User: I have a nanobody and a target, M67 family metallopeptidase from Candidatus Bathyarchaeota archaeon, possibly one domain of it. I'll name each mutation in turn; you tell me how it fares and why.
Target: MYESWDTDFIVKMSLDQVNLLIEEARRKFPIEICGGLFGIINGKEVLVKKISFLRNVLASRELFEVDPEEFLAEFIKSEREGLQHIGFFHSHPGTTEPSKIDLKFMELWPGTIWLIISSLNRNIAAYRIVNGKLRLVYIRILHV
Starting nanobody: EVQLVESGGGLVQAGGSLRLSCVASGITFGNYYLAWYRQPPGNERDWVATIIGPLKYYADSVKGRFTVSRDNAKNTLYLQMNSLEPEDTATYYCWDINRKIWGQGTLVTVSS

This is the structural model for those sequences.
């Protein structure tokens, strides 16, 4: 159970982006999808502009790790497009809560946004770790 | 305002070692996404190393000899340079990738 809501940041995503993530998570089930989120960070607002699916080097139904070389290539490409790395996403079969393993990976990237998609429940949640504490991040869906 | 200040340069004999530091201030969001570049005399700036979260990347010319690291509590990026060669002579710059800010540089001179 998450300790508190993050009051410092709001993640803004389009409905199309959310649907893309959910549908890909369902299509790839039971293999977890993962990837990077890139966009514009302006004060407390984080606008997702690009979703990049990355290879899960662990090839697991329960674990993920992004390929470091693929991530770097995408990071450089996004920088050329004027986009910053916002964070990551991955999918779970049922819950949108981070596992103990997920928390360990998230701690290597403090302050970044982590999006977890539920393949079976069609749910999505965002998190970040601040000062070693997990916080739930509000997602605002942009229509149009 | 974000500022980057490099230090640790100097004159060293070939085969020697130096550790460069880059202290960052004024950053309020996320990890520092930082890189080292160097500019040899009369040449363009060349990429040396990048640290993004826990991931570390190196130019081929420095792999195995240089190590990038970060101390988040001190907002400091390091470059440990071992087995230095005269070709490593350059002004070394710290670069904030997201904010596109350079430090002032620190000169490293490697003598034969």
């Amino acid at each position: 159970m998450y300790e508190s809501w993050d009051t410092d940041f709001i993640v803004k995503m389009s409905l199309d982006q959310v649907n893309l993530l959910i549908e890909e998570a369902r299509r790839k089930f039971p293999i977890e999808i993962c990837g990077g989120l890139f966009g514009i960070i302006n004060g407390k607002e984080v606008l997702v502009k690009k979703i990049s699916f990355l290879r899960n080097v662990l090839a697991s139904r329960e674990l993920f790790e992004v390929d470091p070389e693929e991530f770097l290539a995408e990071f450089i490409k996004s920088e050329r497009e004027g986009l910053q790395h916002i964070g990551f996403f991955h999918s779970h079969p049922g819950t949108t809560e981070p596992s103990k393993i997920d928390l360990k990976f998230m701690e290597l990237w403090p302050g970044t946004i982590w999006l977890i998609i539920s393949s079976l429940n069609r749910n999505i949640a965002a998190y970040r770790i601040v000062n070693g504490k997990l916080r739930l991040v509000y997602i605002r869906i942009l229509h149009v | 305002e974000v500022q980057l200040v490099e230090s640790g340069g100097g004159l060293v004999q070939a085969g020697g070692s130096l550790r460069l530091s880059c202290v960052a201030s004024g950053i309020t969001f996320g990890n520092y996404y930082l890189a080292w570049y160097r500019q040899p005399p009369g040449n363009e700036r060349d990429w040396v190393a990048t640290i993004i979260g826990p991931l570390k990347y190196y130019a081929d010319s420095v792999k195995g000899r240089f190590t990038v690291s970060r101390d988040n509590a001190k907002n400091t990026l390091y470059l440990q340079m071992n087995s230095l060669e005269p070709e490593d002579t350059a002004t070394y710059y710290c670069w904030d990738i997201n904010r596109k800010i350079w430090g002032q540089g620190t000169l490293v001179t490697v003598s034969s």
Where does the binder sit?

Expert: These are structure predictions throughout, poses and binding outcomes alike; nothing here has been measured. Numbering simply runs along each chain as shown.

The modelled site on the target is a largely greasy surface: F71, L72 and F75 on a helix, L108 and W109 close by, and polar E79, Q84 and H85 toward one side. From the binder, CDR2 supplies I52, P54, L55 and Y57, which cover F71, L72, L108 and W109. In CDR1, F29 rests on target F9 and I41, while Y33 meets F75 and H85. CDR3 adds I97 against F75, N98 against Q84, and K100 in a salt bridge with E79. The starting nanobody is the first template, and a variant replaces it only when it is predicted to bind better.

User: First, I52V with Y57F, both in CDR2. Does binding to the target drop?

Expert: Yes, it is predicted to drop, so the template stays. I52 touches F71, F75 and W109; the shorter V52 keeps F71 and W109 but loses F75. Y57 hydrogen-bonds to the backbone of P68 and lies against P68 and L72; F57 keeps the packing without the hydrogen bond. Lost greasy contact and a lost hydrogen bond could each contribute, and this pair can't separate them.

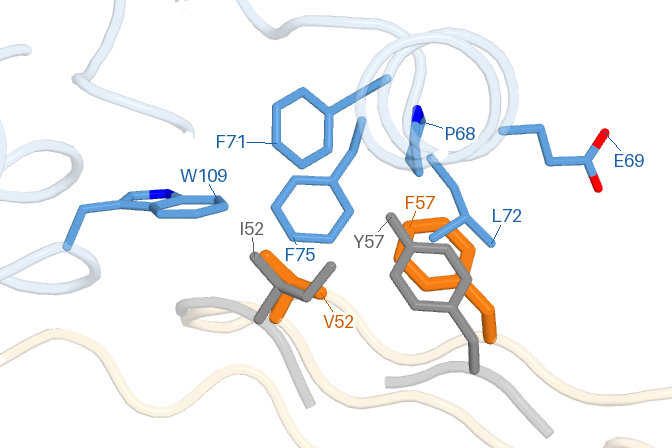
Close-up of I52V and Y57F, with the old side chains gray, the new ones orange and target residues P68, E69, F71, L72, F75 and W109 blue. These views use one predicted model apiece and draw its polar contacts as dashes; only those that persist from model to model count as bonds in the text.

User: Next, G30D in CDR1 with L55F in CDR2. Does this variant retain, exceed or fall short of the template's binding?

Expert: It exceeds it, by prediction, and becomes the new template. L55 touches F71 and W109; F55 keeps both and adds P68. A larger aromatic side chain plausibly covers more of this greasy surface. At position 30, glycine is only marginally near P110, and D30 is little closer, to P110 and G111. The F55 contacts are the clearer change, but the mutations came together, so the credit stays shared.

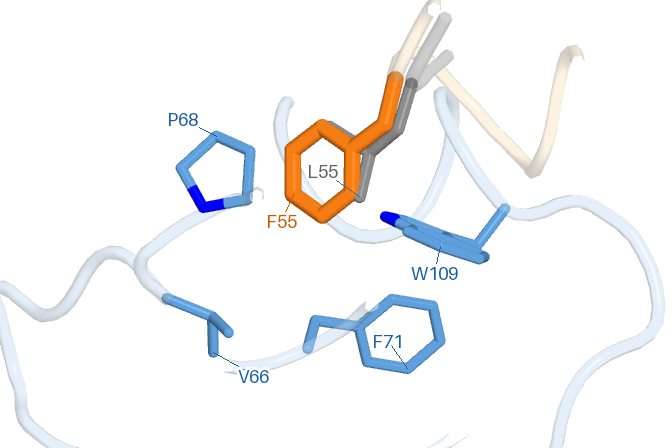
Close-up of L55F, with target residues V66, P68, F71 and W109.

User: Is N98G, in CDR3, something I'd regret ordering, binding-wise?

Expert: Probably; predicted binding gets worse, and the template is kept. N98 sits against Q84 on the target. G98 has no side chain to do that and is left only loosely near E79. The neighbouring K100 also loses its salt bridge with E79. Glycine's flexibility may loosen the loop that presents K100, though that is an inference.

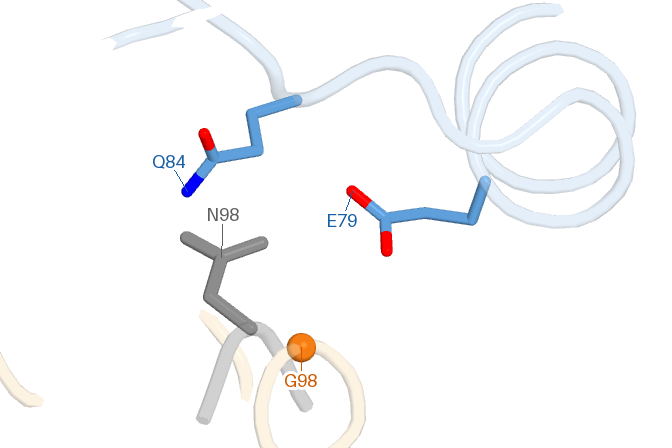
Close-up of N98G, with target residues E79 and Q84.

User: Real talk: is the triple F29W, L34M and I52L bad news for binding? The first two are in CDR1, the third in CDR2.

Expert: No, good news: predicted binding rises, and all three mutations carry forward. In the template of this round, F29 has no lasting contact with the target; W29 reaches F9 and I41. L52 keeps I52's hold on F71 and F75 but gives up W109, which Y33 now touches. Position 34 meets nothing on the target before or after. The extra aromatic contact may help, but nothing here isolates which mutation matters.

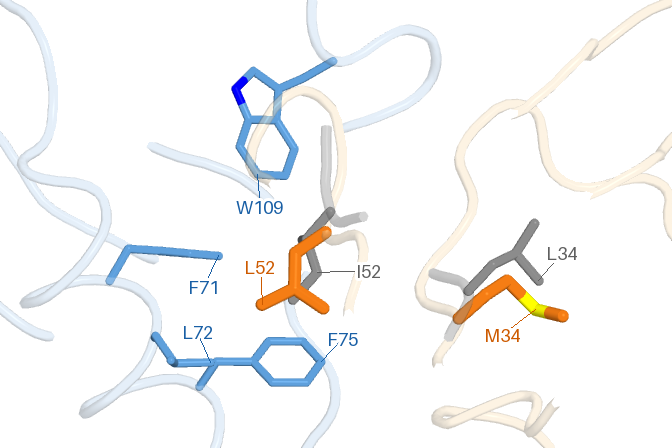
Close-up of I52L and L34M, with target residues F71, L72, F75 and W109.

User: I'd welcome your opinion on L52D, F55I and K100R together, two changes in CDR2 and one in CDR3. Do they push affinity up or down?

Expert: Neither direction, it seems; the computed binding is about level, so the template stays. The nanobody is placed differently, though. L52 gives up F71 and F75, and D52 forms a salt bridge with R140 instead. F55 loses P68, F71 and W109, with I55 finding no replacement. K100's salt bridge with E79 goes too; R100 lies against N123, A125 and L136, and its backbone hydrogen-bonds to N123. New polar contacts may offset the lost greasy ones, but a level result from a different pose says little about any single mutation.

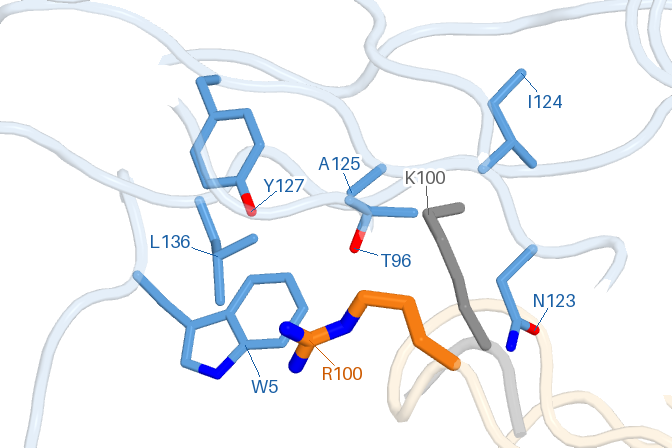
Close-up of K100R, the old binder laid onto the new pose, with target residues W5, T96, N123, I124, A125, Y127 and L136.

User: What's I97E, in CDR3, likely to do to binding?

Expert: Likely diminish it, and by a large margin; the template is unchanged. I97 packs against F75. E97 instead brings a negative charge close to the target's E79, also negative, and repulsion is a reasonable explanation. The pose shifts as well: Y33 loses H85 and W109, while Y32 picks up H85 and D30 settles on G111. Those gains don't appear to compensate.

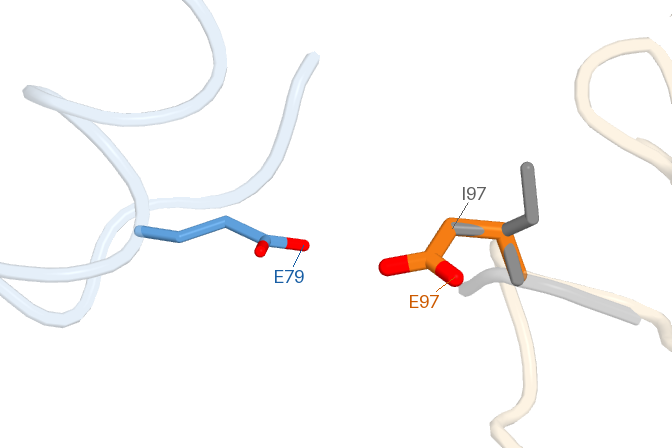
Close-up of I97E, the old binder laid onto the new pose, with target residue E79.

User: Now D30I and N31V in CDR1, with G53P in CDR2. Does binding to the target drop?

Expert: Yes, it drops steeply in the predictions, and the template stays. D30 touches P110, N31 lies loosely near P110, G111 and T112, and G53 is just within reach of L108 and W109. For the variant, the model settles on no reliable placement, so there are no new contacts to interpret. One possibility is that proline stiffens a turn where glycine was flexible, but the three mutations can't be told apart.

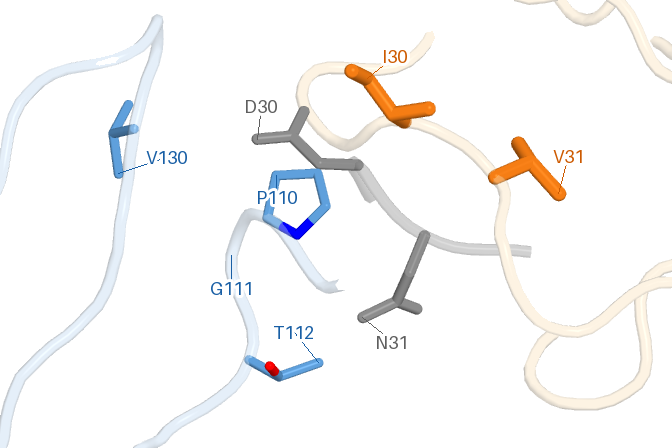
Close-up of D30I and N31V, with target residues P110, G111, T112 and V130.

User: Does W29L, in CDR1, retain, exceed or fall short of the template's binding?

Expert: It retains it, as far as the prediction can tell; the template keeps W29. W29 rests on F9 and I41, whereas L29 has no lasting contact with the target. Losing that contact without a predicted penalty suggests it contributes little at the edge of the interface.

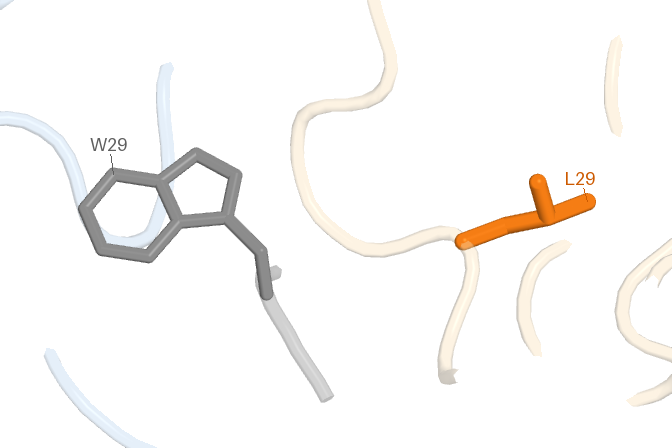
Close-up of W29L, the old binder laid onto the new pose, with no target residue near enough to be drawn.

User: Is Y33T, also in CDR1, something I'd regret ordering, binding-wise?

Expert: Probably; binding is predicted to get worse, so Y33 stays. Y33 touches F75, H85 and W109 and hydrogen-bonds to H85. T33 is much smaller and keeps only F75. Losing both the aromatic surface and the hydrogen bond fits the decline.

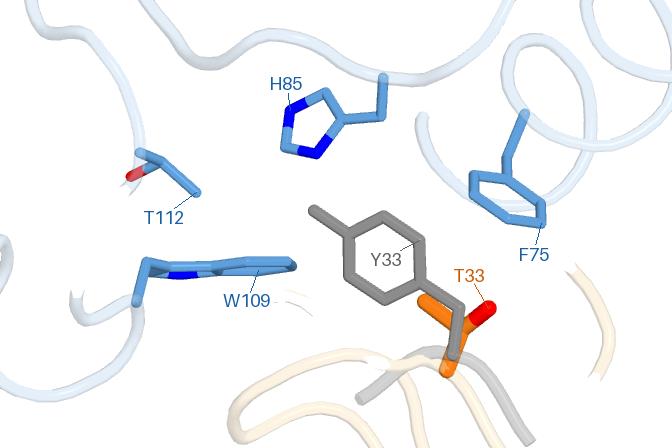
Close-up of Y33T, with target residues F75, H85, W109 and T112.

User: Real talk: is Y33S in CDR1 with P54V in CDR2 bad news for binding?

Expert: Yes, predicted binding suffers badly, and the template holds. S33, like threonine, keeps F75 but loses H85, W109 and the hydrogen bond. V54 still covers L108 and W109, just as P54 does, and F55 gains V66. The loss of tyrosine is the visible damage, but the contacts don't show why the fall is so large, or how much P54V adds to it.

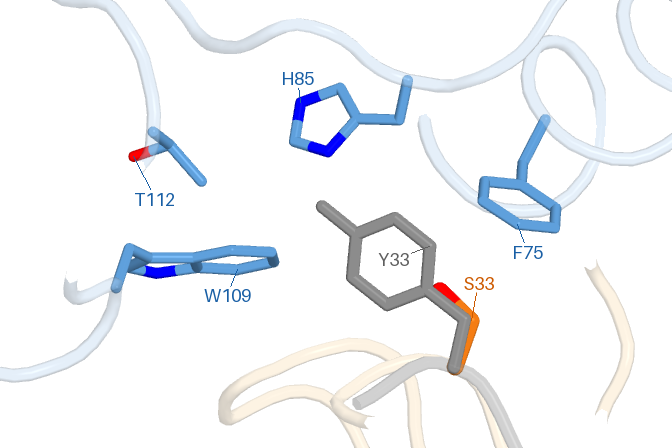
Close-up of Y33S, with target residues F75, H85, W109 and T112.

User: I'd welcome your opinion on G53L, in CDR2. Does it push affinity up or down?

Expert: Down, and far down, by prediction; G53 remains. Glycine here only skims L108 and W109. With L53 the model finds no dependable placement, so no contacts explain the result. A likely reason is size: a leucine side chain may not fit where glycine sits close to the target.

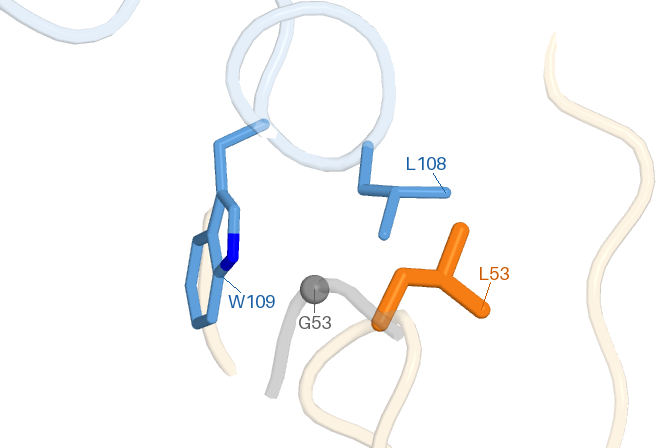
Close-up of G53L, the variant laid onto the earlier design's pose, with target residues L108 and W109.

User: What's L52W, in CDR2, likely to do to binding?

Expert: Likely diminish it severely; the template keeps L52. L52 packs against F71 and F75. W52 is greasy too, but the model can't place the variant reliably. Tryptophan may simply be too bulky for this spot, although no contacts are available to confirm that.

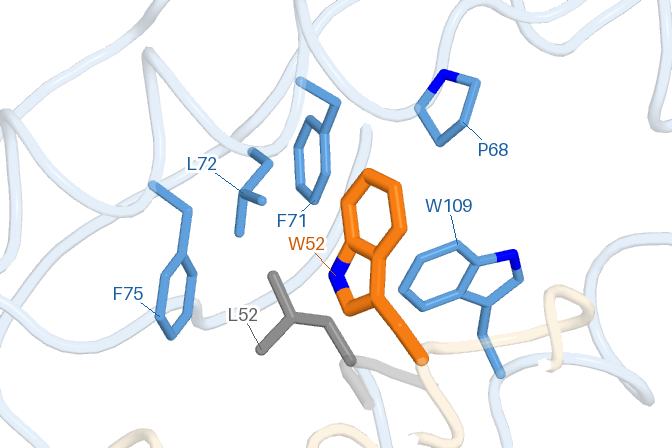
Close-up of L52W, with target residues P68, F71, L72, F75 and W109.

User: Next, D30L in CDR1, G53P in CDR2 and K100Y in CDR3. Does binding to the target drop?

Expert: Yes, it is predicted to drop sharply, leaving the template in place. The starting contacts are D30 on P110, G53 near L108 and W109, and K100's salt bridge with E79. The variant has no trustworthy pose to compare. Tyrosine has no positive charge to pair with E79, which may hurt, but the share of each mutation is unknown.

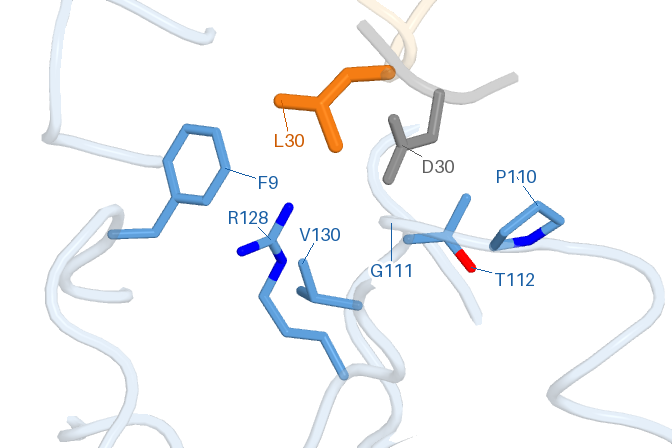
Close-up of D30L, the variant laid onto the earlier design's pose, with target residues F9, P110, G111, T112, R128 and V130.

User: Does Y32L, in CDR1, retain, exceed or fall short of the template's binding?

Expert: It exceeds it in the predictions, and L32 joins the template. Y32 has no lasting contact with the target, while L32 packs against W109 and P110. A compact greasy side chain beside those two residues plausibly accounts for the gain, and here the mutation stands alone.

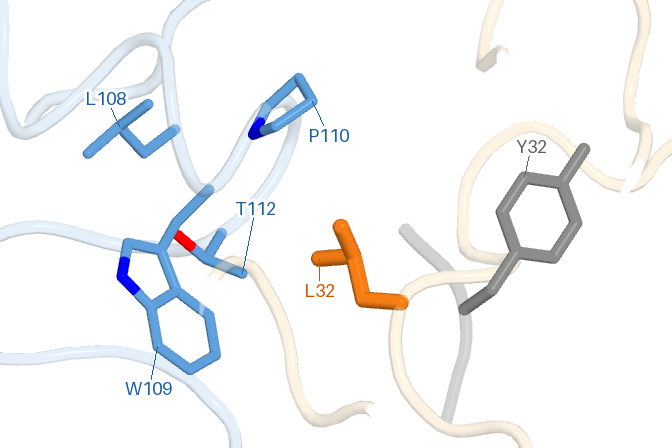
Close-up of Y32L, with target residues L108, W109, P110 and T112.

User: Is Y57F, in CDR2, something I'd regret ordering on its own, binding-wise?

Expert: Not really; predicted binding is unchanged, and the template keeps Y57. F57 loses the hydrogen bond to the backbone of P68, but still covers P68 and L72 and adds E69. The retained packing may be what matters most. This also makes I52V the likelier culprit in the earlier I52V and Y57F pair, though that pair was tried on a different template.

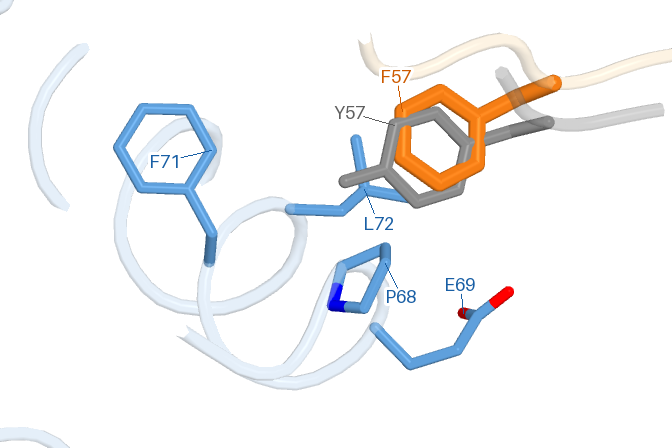
Close-up of Y57F, with target residues P68, E69, F71 and L72.

User: So which design comes out on top, and what does this target want from a binder?

Expert: The best is the template carrying F29W, G30D, Y32L, L34M, I52L and L55F, predicted to bind far better than the starting nanobody.
Final nanobody: EVQLVESGGGLVQAGGSLRLSCVASGITWDNLYMAWYRQPPGNERDWVATILGPFKYYADSVKGRFTVSRDNAKNTLYLQMNSLEPEDTATYYCWDINRKIWGQGTLVTVSS

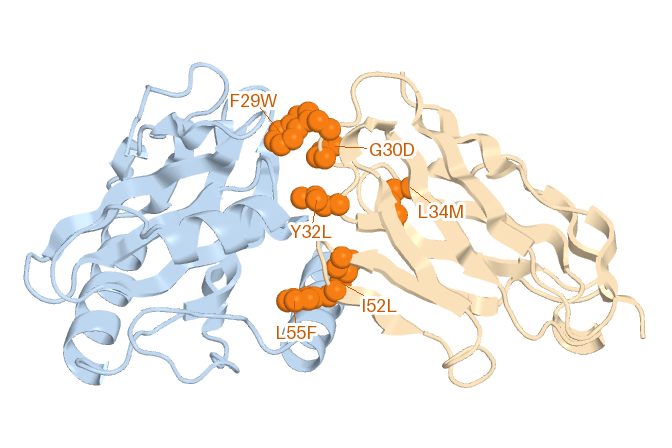
The whole final complex, target pale blue and binder pale orange, with the side chains that differ from the start as orange spheres.

The predictions favor a greasy CDR2 over the target's F71, F75 and W109. At 52 they favor a mid-sized greasy residue: leucine sits in the best design, tryptophan fares far worse, and valine appears in a weaker pair. F55 offers broad aromatic contact, though its gain arrived with G30D. At 57, tyrosine and phenylalanine look interchangeable. G53 is best left alone: leucine is strongly disfavored, and proline appears only in combinations that fail badly. P54 covers L108 and W109, but its replacement was never tested alone.

In CDR1, Y33 is worth keeping for F75, H85 and W109, since small polar substitutes accompany losses. L32 suits W109 and P110. Position 29 looks tolerant, and 30 remains unresolved because its mutations always came with others.

In CDR3, the predictions favor a greasy residue at 97, facing F75, and advise against an acid there, near E79. N98 is preferred to glycine. K100 suits E79 through opposite charge, though its replacements were only tried in company. In short: greasy contact in the middle, tyrosine by H85, positive charge by E79, and no added bulk at 52 or 53.